The binder covers a stretch of cob(I)yrinic acid a,c-diamide adenosyltransferase where tryptophan-rich loops meet neighbouring helices. Aromatic and aliphatic side chains fill the middle of this surface, and charged residues line its edges.

The target sequence is: MSEAERSETAAERAPREERLRRRSRRERPMLIVNTGKGKGKSTAAFGVMLRGWARGYRIGVYQFVKSGKWNVGEQRAAEALGNIDWFKMGDGWTWTVRDLEVSEDLAREGWEEVKRRISDETYDMVILDEFTYPMKWGWVDTEEVVGFLRNRPGFQHVIVTGRDAPERLVEAADLVSEVRKVKHPMDEGFKGQKGIEW

The starting design, an 89-residue minibinder, is: GEGDVLSEAEERLLEILKKEAREDYKEFKRELKEEGDDDENEVMEYKHHWMHEQFKKAKRLHAELIGPSPSYELFDERFVEFLRELVKQ

A model of the two together, with the target as the first chain:
Amino acid sequence: MSEAERSETAAERAPREERLRRRSRRERPMLIVNTGKGKGKSTAAFGVMLRGWARGYRIGVYQFVKSGKWNVGEQRAAEALGNIDWFKMGDGWTWTVRDLEVSEDLAREGWEEVKRRISDETYDMVILDEFTYPMKWGWVDTEEVVGFLRNRPGFQHVIVTGRDAPERLVEAADLVSEVRKVKHPMDEGFKGQKGIEW
Amino acid sequence: GEGDVLSEAEERLLEILKKEAREDYKEFKRELKEEGDDDENEVMEYKHHWMHEQFKKAKRLHAELIGPSPSYELFDERFVEFLRELVKQ
């Protein structure tokens, strides 16, 4: 920071007080990864979103890949709560030539936008929903993502969700949860239910 | 009319691609089952990506083996339609 480079002044005492408070409480900006093959990865992230919202956090949600059917309830709730921006980066499940032609570019553009918002500290918390797939498929470079997130400015929490999180991302994260499938209604022939799965 | 039918070379390439895609899809499905993929949303993501990779291969081979063609859009549409029907299985 320019204040830290100039030398210690009265202006630096206010940031010093916040740093001391955070050290005494052992707080730090968290990189969180929810992964695994079971249901609940995104839902758990949205639960943390609610906690952040209740604390007055400015929150950005970026959904990579997806039909609008999934997470419609959470998006509606976020819009009603306010102070949560919700973006869909891959609303192209039309399975057409055009959809296939733009899918990779949409993921890359979404990541570029996320980098801008994190760089200018737009949010206190950013959720990158289903972001493991662009990295797994090589559409977005994992080493770049890890380096960028670890060096992000200020005090910004970041949550990444998705199956098969890259090892490098898991190693870089502060908190990793793996959701395992133990029992699922489809194993007994039941279909998904609204209010539960969308 | 021009571009409203495939050339003989395009027809042959399309049939080769379809045959190869069918075999690849069988292995892809086996891998999905072995990973215990019963989340409909995640299965759809994997199928979409599989189609994307097949489509990229088709575009590359069309460019390399045939080159500029007035029927390239028809070729793309026919292959993608085939892939859509295939992934329903």

All structures and binding effects described here come from computation, not laboratory measurement. Each variant is made from the incumbent, the best design so far. Substitutions are always in the binder, and the partners they contact belong to the target.

The first variant changes methionine 44 to tryptophan, histidine 52 to valine and lysine 56 to tyrosine. Benchmarked against the starting design, it ranks lower for predicted binding. All three positions lie on the binder's second helix, where Met44 rests on target Trp93 and Trp95, His52 on Leu100 and Trp139, and Lys56 pairs with Glu104. The variant cannot be placed reliably on the target, so the cause remains open.

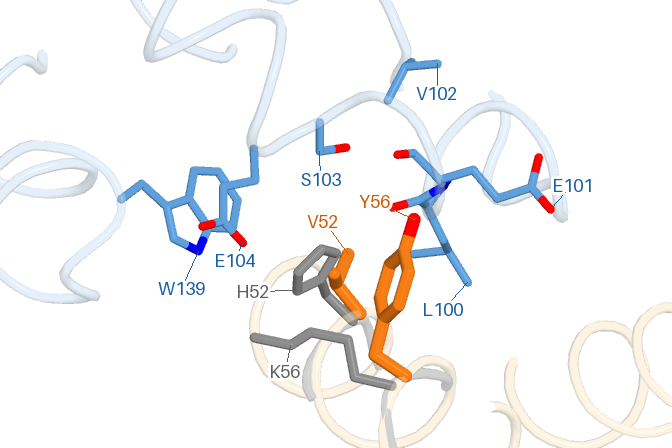
Histidine 52 to valine and lysine 56 to tyrosine are laid onto the earlier pose, with old side chains gray, new ones orange, and target residues including Leu100, Glu104 and Trp139 blue. Dashes in these pictures mark polar contacts in a single prediction; only those that persist from model to model count as bonds in the text.

Changing aspartate 37 to glutamate, histidine 48 to glutamate and histidine 52 to leucine is probably neutral, according to the prediction. In the loop before the second helix, Glu37 preserves the salt bridge to target Arg163. Glu48 trades a hydrogen bond to Asp99 for a salt bridge to Lys66. Leu52 keeps the packing on Leu100 and Trp139, but its side chain cannot hydrogen-bond to the Leu100 backbone. Gains and losses may cancel, and the starting design stays.

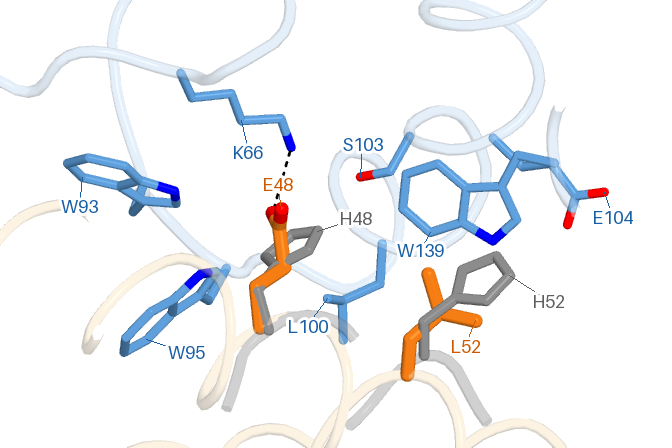
Histidine 48 to glutamate and histidine 52 to leucine appear with target Lys66, Trp95, Leu100 and Trp139.

The variant with glutamate 35 to histidine and asparagine 41 to aspartate is predicted to enhance affinity. On the first helix, position 35 gives up a salt bridge to target Arg163, escapes the like charge of Asp164 and makes a backbone hydrogen bond to Lys37. Asp41 still lies against Trp70 but loses its hydrogen bond there. These mixed changes do not clearly explain the gain. Both substitutions are carried forward.

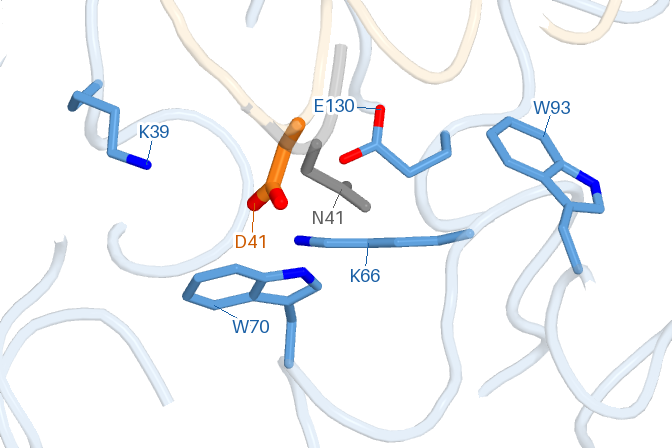
Asparagine 41 to aspartate is shown near target Lys66, Trp70 and Glu130.

With histidine 52 to tyrosine and lysine 59 to methionine, predicted binding ranks far below the incumbent's. No dependable pose emerges. Tyrosine may be too bulky for the space by target Leu100 and Trp139, and methionine cannot replace the lysine's salt bridge to Glu101. Either could be responsible.

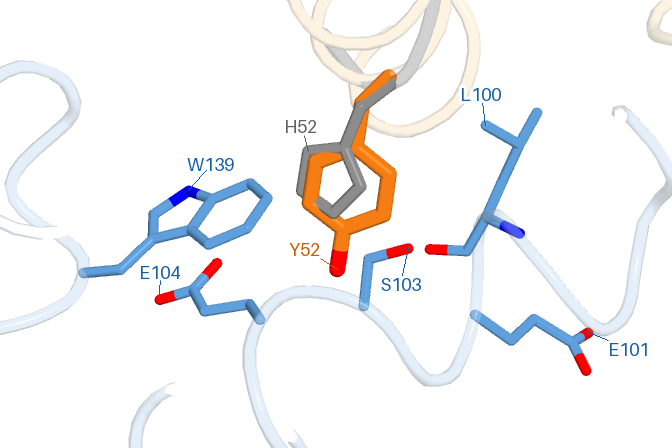
Histidine 52 to tyrosine is laid onto the earlier pose beside target Leu100 and Trp139.

Aspartate 41 to asparagine with phenylalanine 55 to isoleucine gives what is expected to be a much worse binder. In the incumbent, Asp41 touches target Trp70, while Phe55, late in the second helix, spreads over Val97, Leu100 and Glu101. The new contacts are uncertain. Since the starting design accommodates Asn41, suspicion falls on isoleucine, whose branch close to the backbone may fit poorly here.

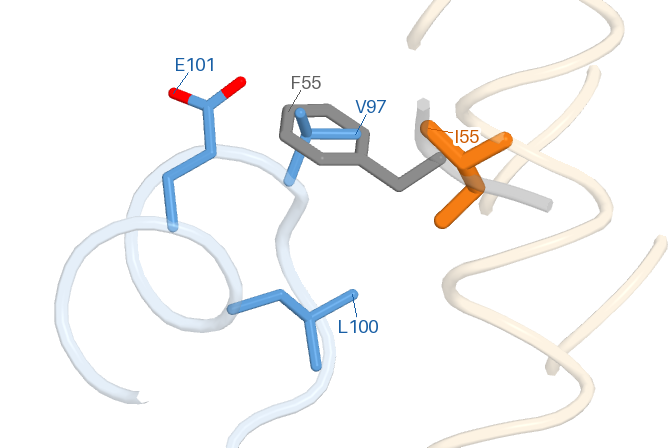
Phenylalanine 55 to isoleucine is shown with target Val97, Leu100 and Glu101.

The variant carrying aspartate 39 to glycine and valine 87 to asparagine is modelled as sharply affinity-lowering. Loop residue Asp39 forms a salt bridge with target Lys39, whereas Val87, on the third helix, only grazes Trp95. Removing the charge pair and loosening the loop is a plausible cause, although there is no trustworthy pose to support it.

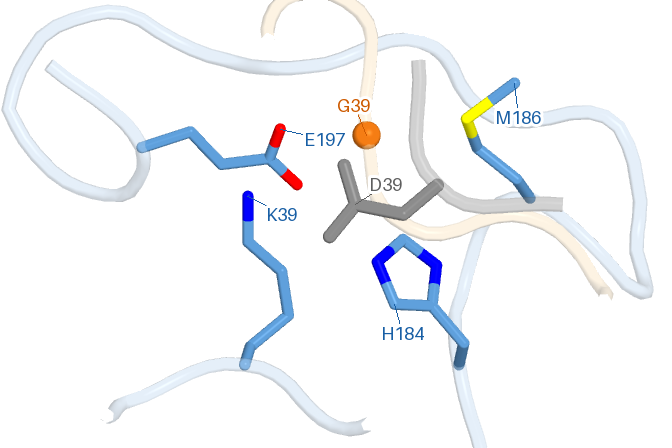
Aspartate 39 to glycine appears beside target Lys39, His184 and Glu197.

The next variant changes aspartate 41 to asparagine, glutamate 45 to isoleucine and histidine 52 to methionine. Against the incumbent, it ranks far higher for predicted binding. Glu45, on the second helix, sits against target Trp93 and Tyr133, near the like-charged Glu130. Isoleucine gives up a hydrogen bond to Tyr133 but keeps both rings as partners and adds Trp137, while Asn41 now hydrogen-bonds to Glu130. Met52 loses the bond to the Leu100 backbone but extends its packing to Ser103 and Glu104. Removing a charge from an aromatic site probably helps, since burying a carboxylate costs hydration, though no substitution is tested alone. All three are carried forward.

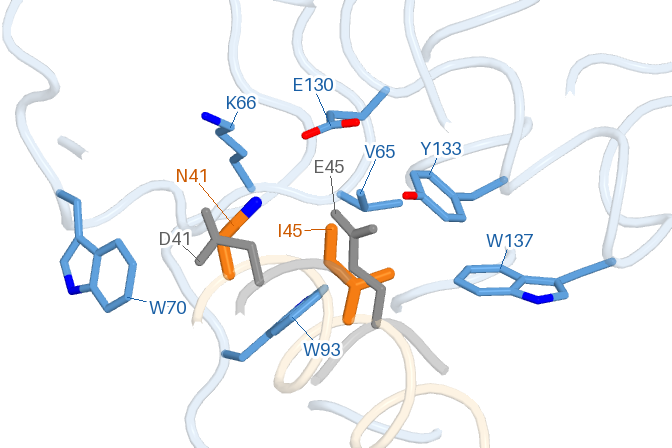
Glutamate 45 to isoleucine and aspartate 41 to asparagine are shown among target Trp93, Glu130, Tyr133 and Trp137.

Aspartate 38 to proline with methionine 52 to arginine probably makes a worse binder, as modelled. Proline forfeits the loop's salt bridge to target Lys181, and binder Asp37 takes it over at the expense of its own with Arg163. Arg52 retains Ser103 and Trp139 but leaves Leu100, suggesting that a charged tip serves this partly nonpolar site less well.

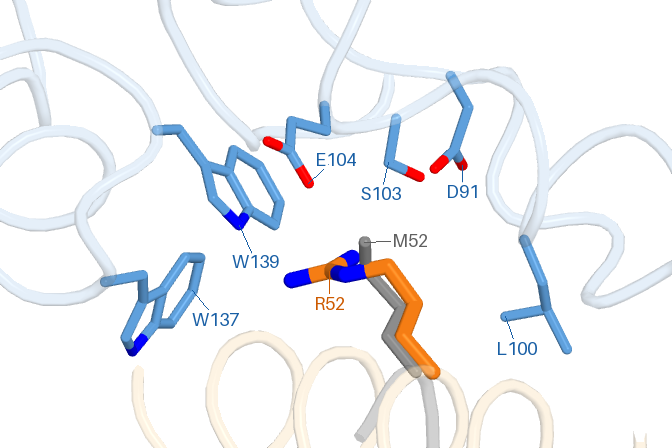
Methionine 52 to arginine appears with target Leu100, Ser103 and Trp139.

The variant with glutamate 40 to glutamine and phenylalanine 55 to alanine is predicted to lower affinity greatly. Gln40, early in the second helix, removes a like charge near target Glu197, which would ordinarily help. Ala55, however, scarcely reaches Leu100 and abandons Val97 and Glu101. Lost nonpolar cover is the likelier explanation.

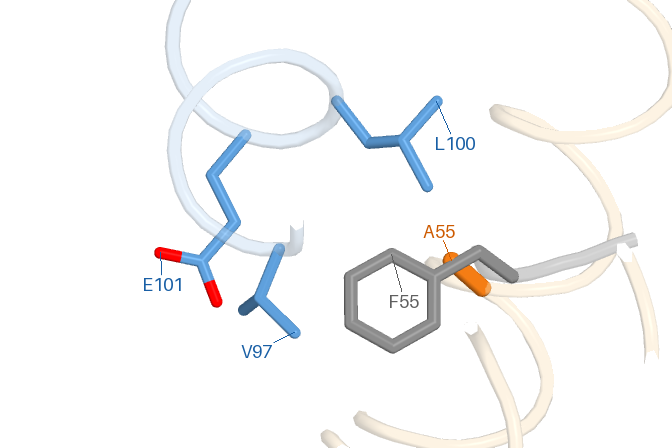
Phenylalanine 55 to alanine is drawn beside target Val97, Leu100 and Glu101.

Combining lysine 47 to leucine, aspartate 76 to leucine and valine 80 to phenylalanine puts computed binding far behind the incumbent's. Lys47, on the second helix, lies along target Trp95, a contact that leucine loses. On the third helix, Leu76 lets go of Val97, while Phe80 adds Trp95 to the valine's partners, Thr96, Val97 and Leu100. Binder His48 also leaves Trp95, so the larger ring may disturb the packing around that tryptophan.

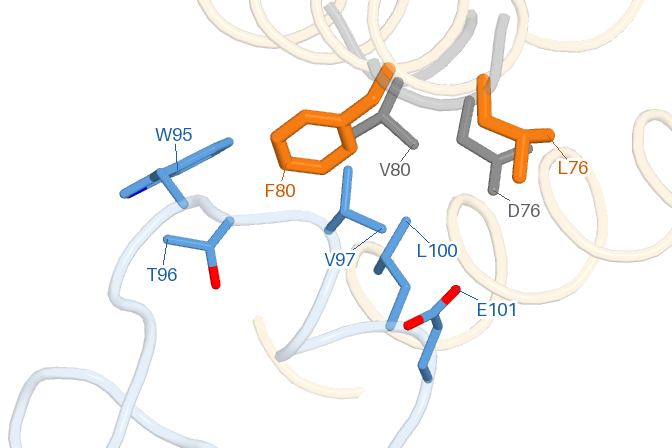
Valine 80 to phenylalanine and aspartate 76 to leucine appear with target Trp95, Val97 and Leu100.

Phenylalanine 55 to leucine with glutamate 73 to arginine is predicted to give a probably better binder. Leu55 keeps only Leu100 of the ring's target partners, and position 73, on the third helix, has no stable contact before or after. Elsewhere, binder Asp38 gains packing on Lys181 and His184, and binder His48 exchanges a hydrogen bond to Asp99 for one to Trp95. The local contacts do not explain the gain, though the charge reversal may suit the nearby acidic surface. Both substitutions are kept.

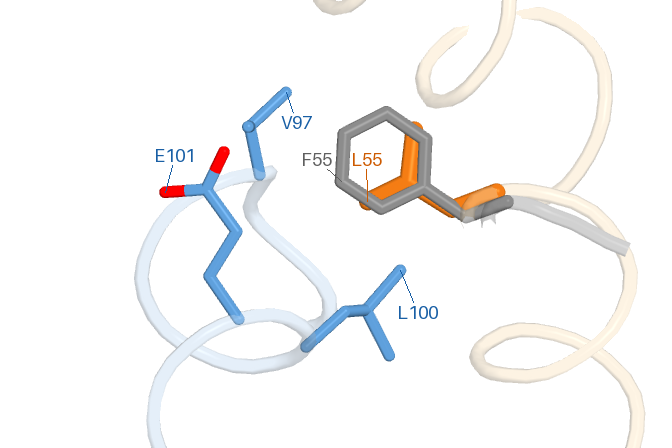
Phenylalanine 55 to leucine is shown against target Val97, Leu100 and Glu101.

The variant bearing methionine 44 to tyrosine and histidine 48 to phenylalanine is computed to be affinity-lowering. Tyr44 gains target Ser67 and a hydrogen bond to Trp95, but Phe48 cannot make the histidine's bonds to Trp95 and Ser103. Both positions lose Trp93, as does binder Ile45. The new rings appear to cost both packing and polar complementarity.

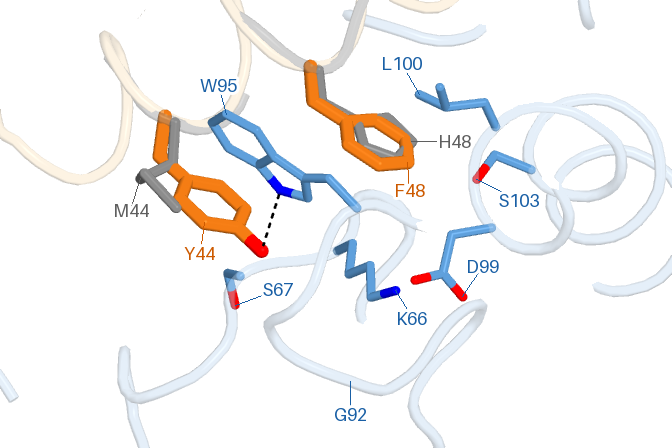
Histidine 48 to phenylalanine and methionine 44 to tyrosine appear near target Ser67, Trp95 and Ser103.

With histidine 35 to glutamate and aspartate 37 to isoleucine, the design outranks the incumbent for predicted binding. Position 35 keeps its backbone hydrogen bond, by now made to target Arg163, although glutamate again approaches Asp164. Asp37 has no steady partner in the incumbent, whereas Ile37 leans on Arg163, and binder Tyr46 regains a hydrogen bond to Lys136. Arginine offers a hydrocarbon stem as well as a charge, which may explain why isoleucine suits it. Both substitutions pass into the new incumbent.

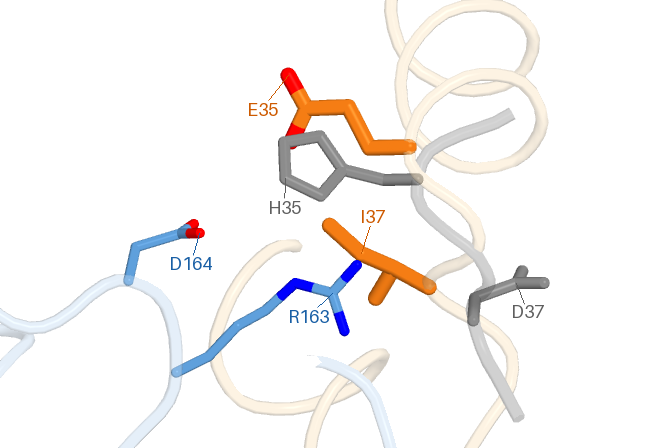
Histidine 35 to glutamate and aspartate 37 to isoleucine are drawn with target Arg163 and Asp164.

Methionine 44 to valine with leucine 55 to methionine is expected to make a worse binder. Met44 spans target Trp70, Trp93 and Trp95, but the shorter valine reaches only Trp93, and binder Asn41 loses its hydrogen bond to Glu130. Met55 still touches Leu100, so position 44 seems the more likely source of the loss.

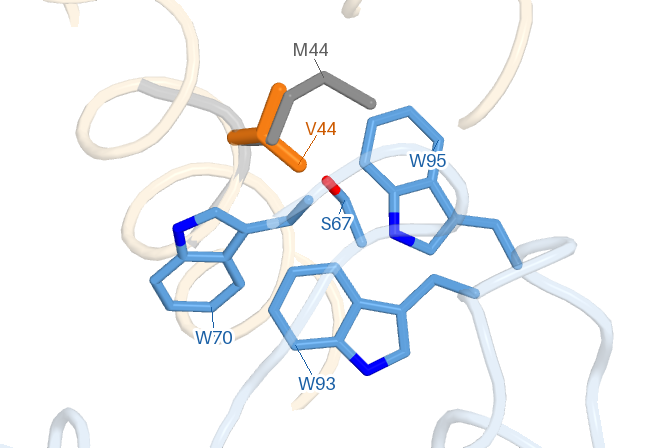
Methionine 44 to valine is shown among target Trp70, Trp93 and Trp95.

The variant pairing glutamate 35 to phenylalanine with methionine 44 to valine is modelled as reducing affinity. Phe35 retains the backbone bond to target Arg163 and removes the like charge near Asp164. Val44 meets only Gly68, leaving the tryptophans altogether. A similar outcome with a different companion substitution strengthens the case against valine without proving it.

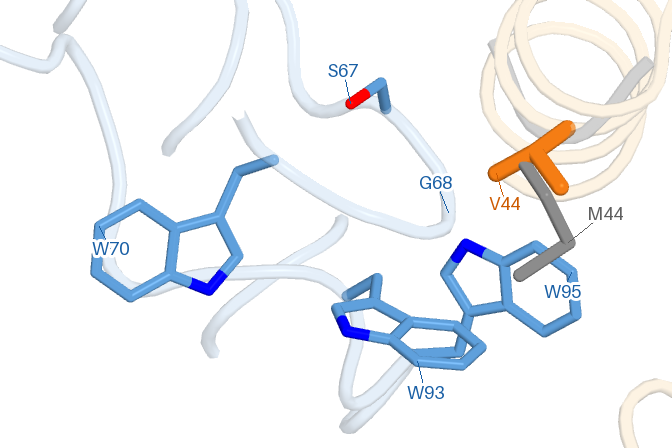
Methionine 44 to valine appears with target Gly68, Trp70, Trp93 and Trp95.

Changing methionine 52 to alanine and arginine 73 to tryptophan places the design below the incumbent for predicted binding. Ala52 keeps target Leu100 but falls short of Ser103 and Trp139. Arg73 forms a salt bridge with Glu101 in this incumbent, and tryptophan finds no lasting contact in its place. Either loss could account for the result.

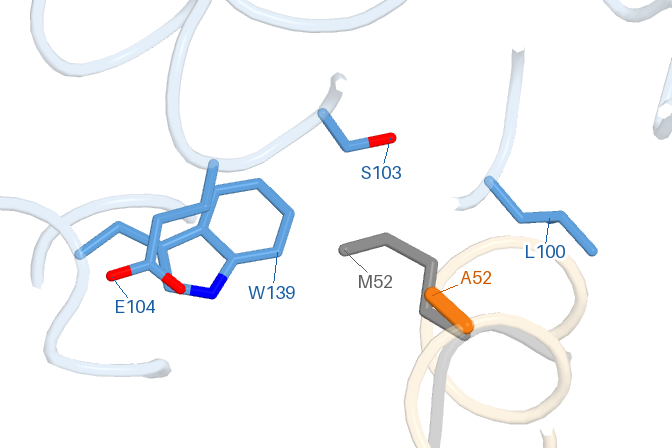
Methionine 52 to alanine is drawn beside target Leu100, Ser103 and Trp139.

The best design is therefore the incumbent established by histidine 35 to glutamate and aspartate 37 to isoleucine, and it ranks far above the start for predicted binding. It carries Ile37, Ile45, Met52, Leu55 and Arg73, with positions 35 and 41 back at their starting residues, and its interface is modelled with confidence.

Its sequence is: GEGDVLSEAEERLLEILKKEAREDYKEFKRELKEEGIDDENEVMIYKHHWMMEQLKKAKRLHAELIGPSPSYRLFDERFVEFLRELVKQ

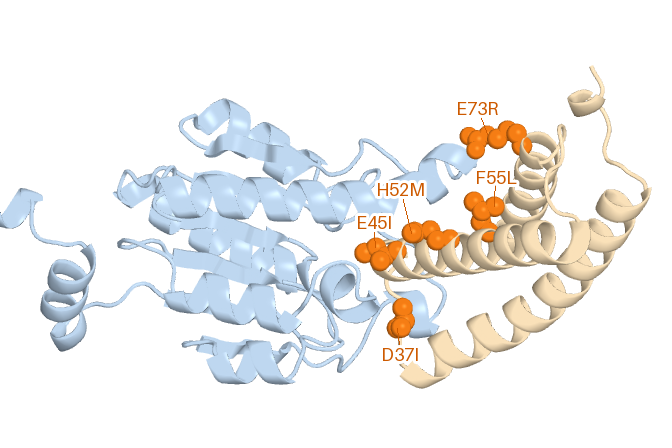
The final complex shows the target in pale blue and the binder in pale orange, with side chains that differ from the start as orange spheres.

The predictions favour a binder whose second helix lays fitted nonpolar side chains across the target's aromatic centre. That means a long, flexible Met44 for target Trp70, Trp93 and Trp95, an uncharged Ile45 among Val65, Trp93, Tyr133 and Trp137, Met52 between Leu100 and Trp139, and Leu55 on Leu100. Binder Asn41 and His48 supply hydrogen bonds, while binder Lys47 and Val80 enclose the target segment from Trp95 to Leu100. At the edges, the favoured design sets Ile37 against target Arg163, acids at 38 and 39 against Lys181 and Lys39, and bases at 56, 59 and 73 against Glu104 and Glu101.

The predictions disfavour variants with valine or large rings at 44, with small, charged or bulky residues at 52, or with alanine or isoleucine at 55, along with those that strip charge pairs from 38, 39, 56, 59 or 73. Because every variant combines substitutions, each of these preferences is an inference from the series as a whole.